User: The target is an ASCH domain-containing protein: MLDLPVYTPQNWYWSVGEDARIWSSKARGYVESVPKGTPVTPIKSESDLTDVLAVHDVEGPVVRIPDRVSPAQAEIALYQHDNGILLGRVNALIEAYPYEPVRIWWRKATYISRGHPYLWALSIELGLADEMVDTLFLTAAKL

The starting minibinder is: MSKEDLKRIARLAADYLGLNKYRPLSKHERRVVLMIVAEELHEYAERHGVDYRDPREIRRFLRSLRSKRAFIRREVEKARAAE

All structures and outcomes here are a model's predictions, plausible but unverified by experiment.

In the first trial, is binding impaired by R31K with A79Q?

Advisor: Yes, predicted binding is severely impaired. Binder Lys31 keeps arginine's packing and backbone hydrogen bond to target Tyr97 but loses the salt bridge to target Glu125. Binder Gln79 adds a hydrogen bond to target Pro98's backbone. Either mutation could be responsible, and neither is kept.

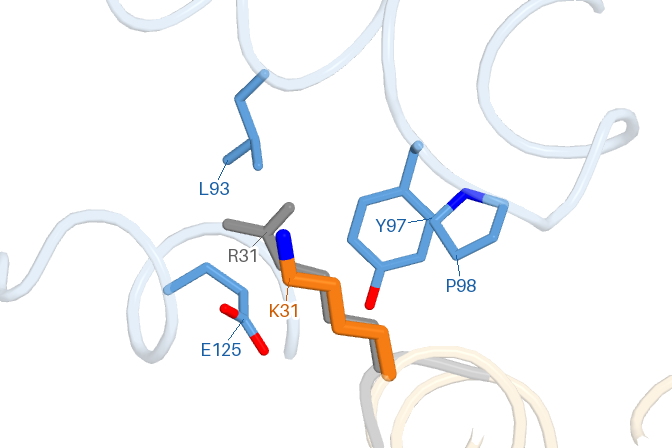
R31K near target Tyr97, Pro98 and Glu125, with the old side chain gray, the new orange and target residues blue. Throughout, dashed lines are the polar contacts of just the one model drawn; the text follows the consensus of the predictions, so the two can differ.

User: Does K3S with R31K reduce the binder's hold?

Advisor: No, the predicted hold becomes firmer, making this the best design so far. The contacts don't explain why: salt bridges to target Asp130 and Glu125 disappear, and binder Ser3 touches only target Ile124. Perhaps A79Q causes the earlier loss, or K3S outweighs a cost of R31K.

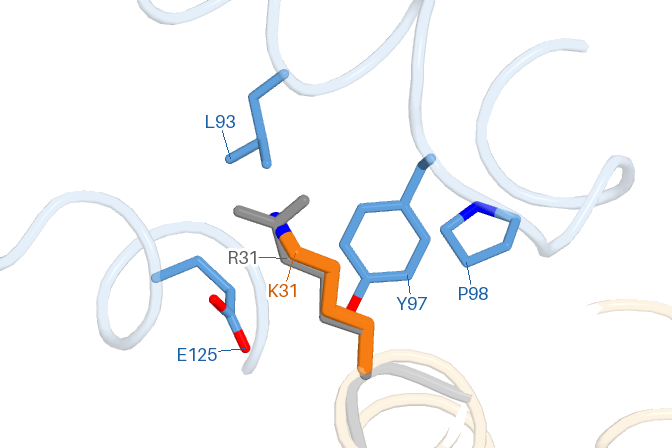
R31K beside target Tyr97, Pro98 and Glu125.

User: Any binding penalty from S3R, K31A and H42F?

Advisor: Yes, a predicted penalty. Binder Ala31 loses lysine's contact with target Glu125, plausibly giving up a useful charge attraction. Binder Arg3 gains a hydrogen bond to target Ile124's backbone, while Phe42, like histidine, rests on target Pro117.

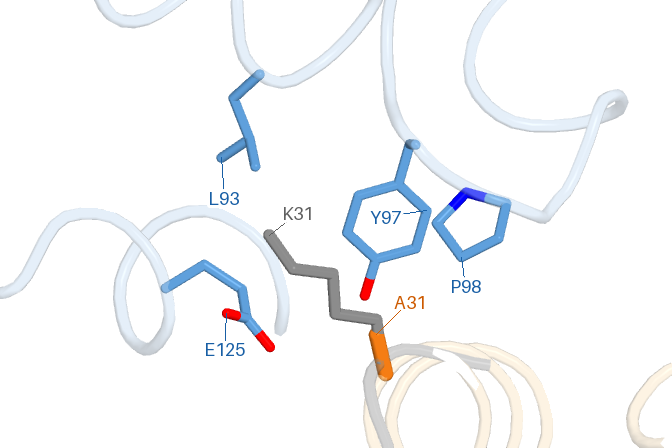
K31A beside target Tyr97, Pro98 and Glu125.

User: Give me a call on L34E with L41S: keep, cut, or indifferent?

Advisor: Cut; predicted binding worsens. Binder Leu34 covers target Ala121, Ile124 and Glu125, and Leu41 meets target Trp120. Neither polar replacement maintains contact, suggesting that this largely nonpolar helix face prefers hydrophobic partners.

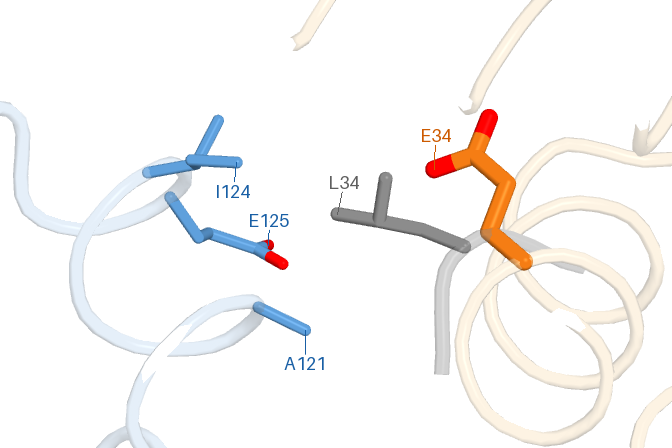
L34E beside target Ala121, Ile124 and Glu125.

User: Would you expect L34F, I36T and A38G to loosen the hold?

Advisor: Yes, the modelled hold loosens greatly. Binder Phe34 loses contact with target Glu125, and Gly38 with target Pro117, although Thr36 still meets target Tyr99. Glycine may also destabilize the binder's helix.

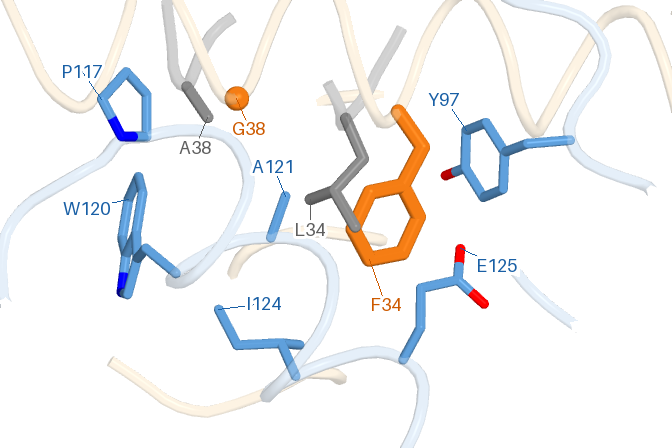
L34F and A38G near target Pro117, Trp120, Ala121 and Ile124.

User: Would the variant with L6R and F71I be preferred over the best design so far?

Advisor: No, it is predicted to bind worse. Binder Arg6 retains leucine's packing partners, adding hydrogen bonds and a salt bridge to target Asp130. However, Ile71 loses a glancing contact with target Tyr99, and binder Leu34 leaves target Glu125. Extra polar contacts don't guarantee improvement.

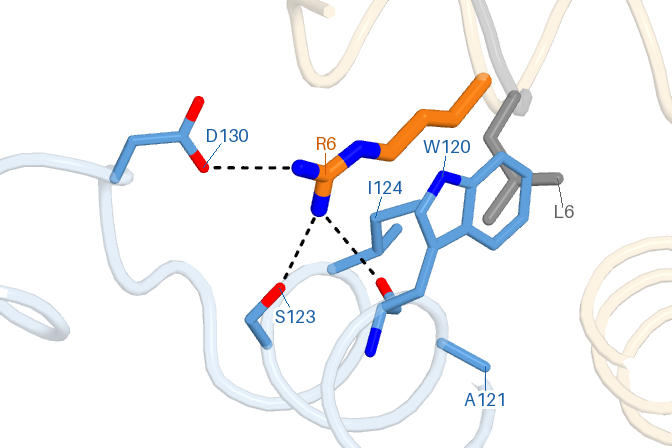
L6R among target Trp120, Ser123, Ile124 and Asp130.

User: Is binding impaired by V32I, I36L and F71R?

Advisor: No, predicted binding is roughly preserved. Binder residue 32 switches from target Pro98 to Tyr99, which binder Leu36 still touches and Arg71 now hydrogen-bonds. This patch seems tolerant, but without a gain the mutations aren't kept.

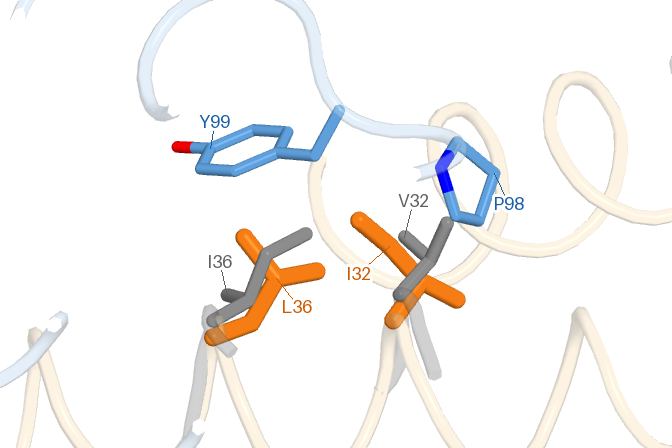
V32I and I36L beside target Pro98 and Tyr99.

User: Does S3R with L34R weaken the hold?

Advisor: Yes, the computed hold is sharply reduced. Binder Arg34 trades leucine's packing for a salt bridge to target Glu125, while Arg3 adds a hydrogen bond to target Leu128's backbone. Lost hydrophobic packing may outweigh both, though S3R could itself be costly.

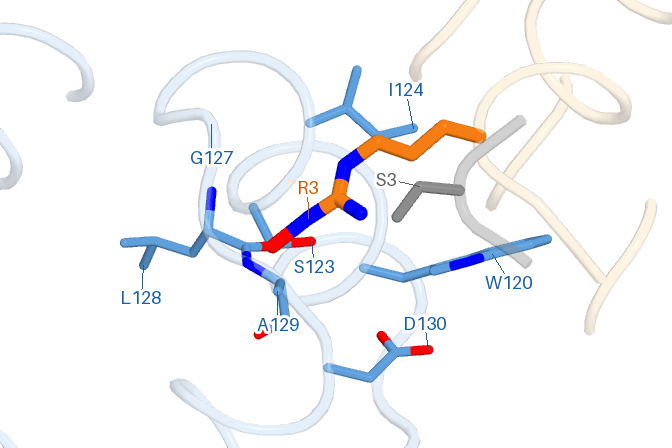
S3R near target Ile124, Leu128 and Asp130.

User: Any penalty from S2Y with H42F?

Advisor: None is predicted, and no bonus either, so neither is kept. Binder residue 2 still only grazes the target, and Phe42 preserves contact with target Pro117. This hints that the third trial's penalty comes from S3R or K31A.

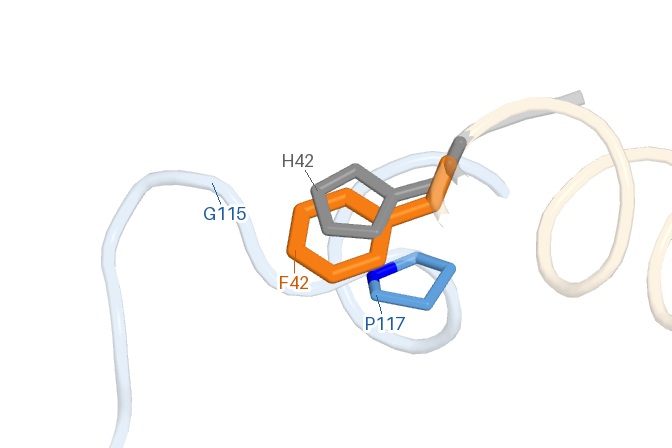
H42F beside target Gly115 and Pro117.

User: Keep, cut, or indifferent on S2V, A38Y and A79Y?

Advisor: Cut; predicted binding worsens drastically. The model cannot place this binder reliably, so its contacts are unknown. Binder Ala38 and Ala79 sit against target Pro117 and Pro98 respectively, where tyrosines may be too bulky.

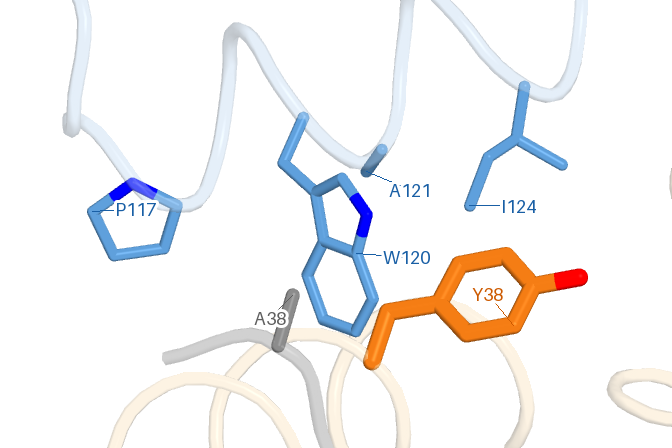
A38Y with target Pro117, Trp120 and Ala121.

User: Would you expect L34R with M35G to loosen the hold?

Advisor: Yes, it is expected to loosen. Binder Met35 reaches among target Tyr97, Tyr99, Val102, Tyr118, Ala121 and Leu122, a pocket that glycine merely skims. Binder Arg34 forms a salt bridge with target Glu125 but loses target Ala121. Either loss of packing could matter.

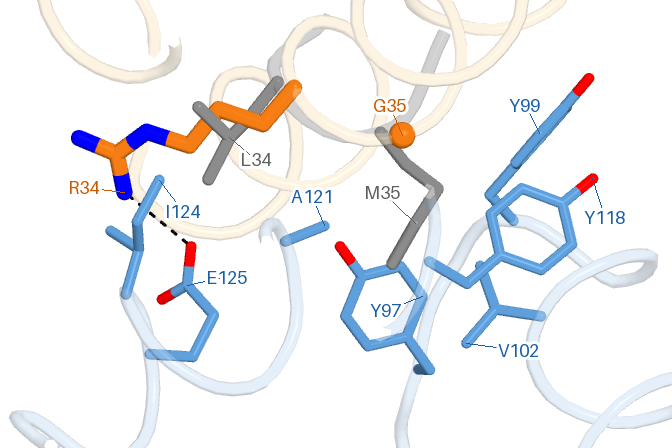
M35G and L34R near target Tyr97, Tyr99, Ala121 and Glu125.

User: Would K31I with E39K be preferred for engaging the target?

Advisor: No, the best design so far is predicted to bind far better. Binder Lys39 loses glutamate's hydrogen bonds to target Tyr99 and Tyr118. Binder Ile31 loses the backbone hydrogen bond to target Tyr97 and the positive charge near target Glu125. Both mutations may contribute.

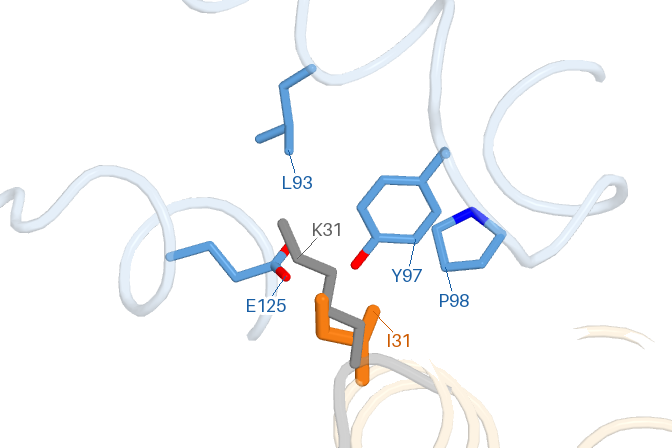
K31I beside target Tyr97, Pro98 and Glu125.

User: Is binding impaired by H28F, K31V and V32E?

Advisor: Yes, heavily, according to the prediction. All three original binder residues touch target Pro98, so replacing them may disrupt the fit around that loop. No dependable bound arrangement emerges to confirm this.

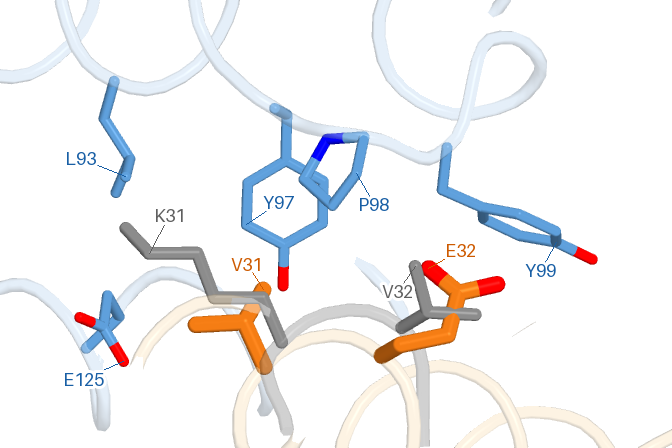
K31V and V32E with target Tyr97, Pro98 and Tyr99.

User: Do M35A, I58V and A82M reduce the hold?

Advisor: No, the modelled hold strengthens, and this becomes the best design so far. Binder Ala35 retains only target Tyr97 and Tyr99, Met82 newly reaches target Pro98, and Val58 stays off the interface. Binder Phe71 settles against target Tyr99, while binder Glu39 loses its hydrogen bond there and gains contact with target Pro117. A smaller residue 35 may let its neighbors seat better, but no mutation earns sole credit.

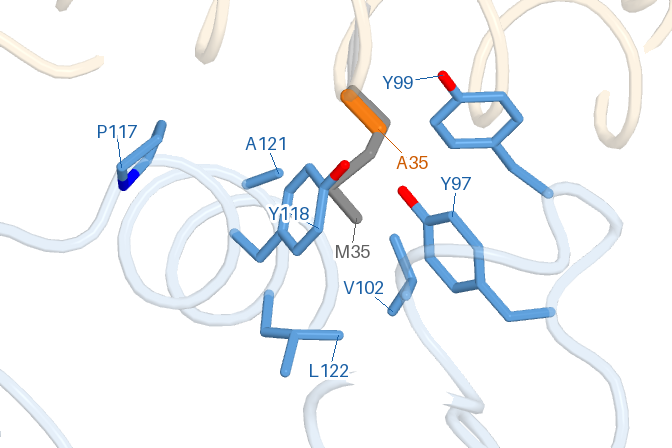
M35A among target Tyr97, Tyr99, Val102 and Tyr118.

User: Any binding penalty from L34Y with L41V?

Advisor: Neither penalty nor bonus is predicted, so both are dropped. Binder Tyr34 keeps target Ile124 and exchanges Ala121 and Glu125 for Trp120, which binder residue 41 stops brushing. New polar contacts, from binder Ser3 to target Asp130 and binder Arg30 to target Glu125, may compensate.

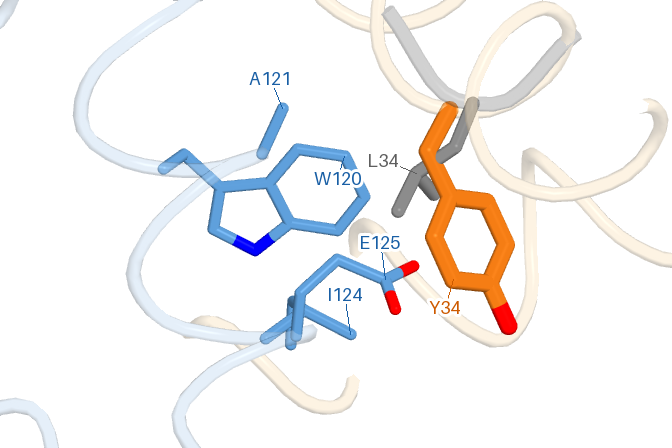
L34Y beside target Trp120, Ala121, Ile124 and Glu125.

User: What's your call on A35M with H42Y?

Advisor: Cut; computed binding worsens. Binder Met35 refills its pocket, but the recently gained packing by binder Glu39 and Phe71 disappears. Binder Tyr42 still meets target Pro117. This supports alanine at 35, although H42Y could share the blame.

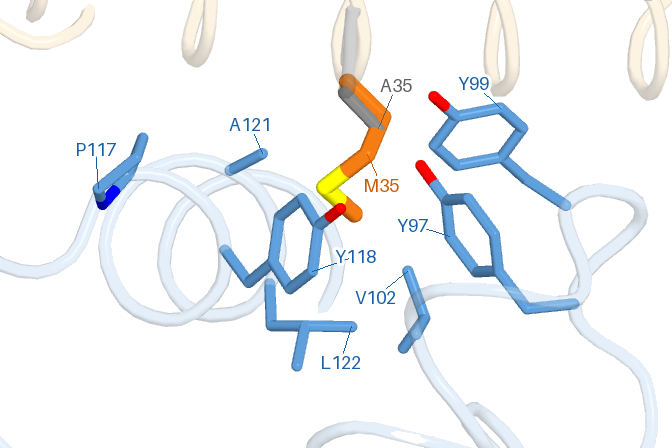
A35M among target Tyr97, Tyr99, Val102 and Tyr118.

User: Would L34I with A35E loosen the hold?

Advisor: Yes, the predicted hold loosens greatly, and the binder shifts. Its Glu35 hydrogen-bonds to target Tyr97 but puts a charge in a largely hydrophobic pocket, which is probably costly. Binder Ile34 only grazes target Ala121, and Lys31 loses its backbone hydrogen bond to target Tyr97.

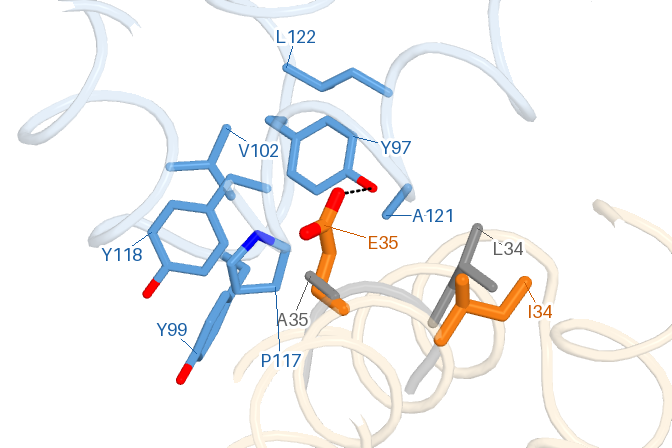
A35E and L34I near target Tyr97, Tyr99, Val102 and Ala121.

User: Would E39W with H42Q be preferred over the best design so far?

Advisor: No; neither design is predicted to bind better, so nothing changes. Binder Trp39 still lies against target Pro117 and Tyr118, without glutamate's hydrogen bond. New hydrogen bonds from binder Gln42 to target Gly115's backbone and binder Ser3 to target Asp130 may offset that.

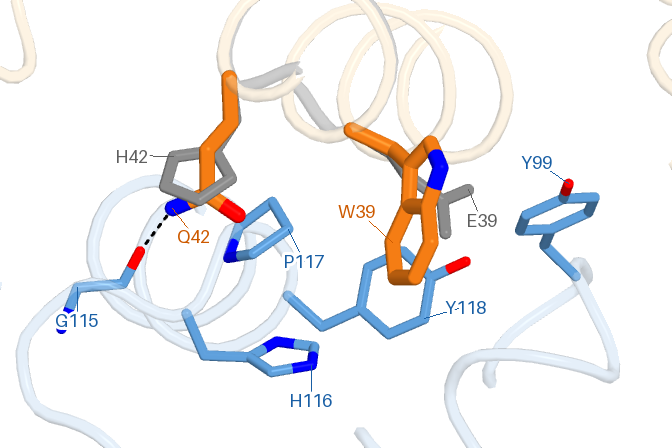
E39W and H42Q near target Gly115, Pro117 and Tyr118.

User: Is binding impaired by S2P with H28N?

Advisor: Not at all; predicted binding is enhanced, and both are kept. Binder Asn28, like histidine, touches target Pro98, while residue 2 remains peripheral. Binder Ser3 gains hydrogen bonds to target Asp130, and His42 reaches target Trp120. Proline may steady the start of the first helix, but similar Ser3 bonds appear in unimproved variants, so the cause is uncertain.

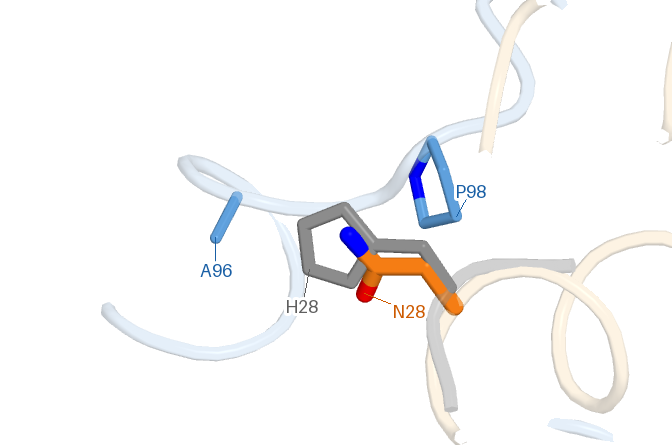
H28N beside target Ala96 and Pro98.

User: Which design is best overall, and what does this target want?

Advisor: The best carries S2P, K3S, H28N, R31K, M35A, I58V and A82M. It is predicted to bind far better than the start, with a confidently modelled interface: MPSEDLKRIARLAADYLGLNKYRPLSKNERKVVLAIVAEELHEYAERHGVDYRDPREVRRFLRSLRSKRAFIRREVEKARAME

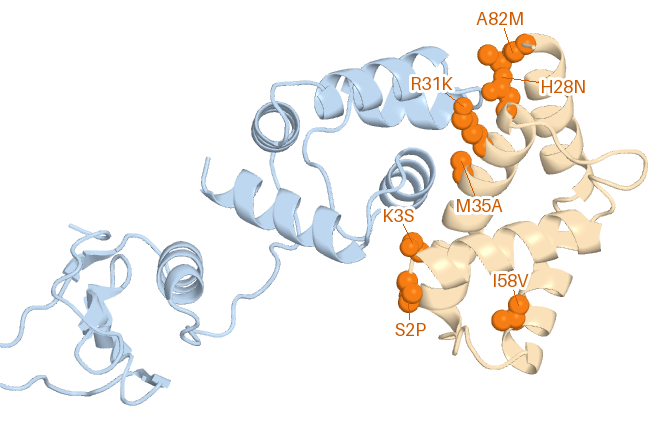
The final complex, with the target pale blue, the binder pale orange and mutated side chains as orange spheres.

The predictions favor an interface carried by the binder's second helix. It offers hydrophobic Leu34 to target Ala121 and Ile124, small Ala35 to target Tyr97 and Tyr99, and small Ala38 to target Pro117. Long, positive Lys31 lies near target Glu125, its backbone bonded to target Tyr97. Binder Glu39 and His42 cover target Pro117 and Tyr118, where tryptophan paired with glutamine is also tolerated.

On one flank, binder Ser3 bonds to target Asp130 and Leu6 covers target Trp120 and Ile124. On the other, binder Asn28 and nonpolar Val32, Ile36, Phe71, Ala79 and Met82 surround target Pro98 and Tyr99.

The predictions disfavor designs with charge at binder position 34, glutamate at 35, glycine at 35 or 38, bulk at 38 or 79, nonpolar residues at 31, lysine at 39, or arginine at 3 or 6. Because every trial combines mutations, each preference remains an inference.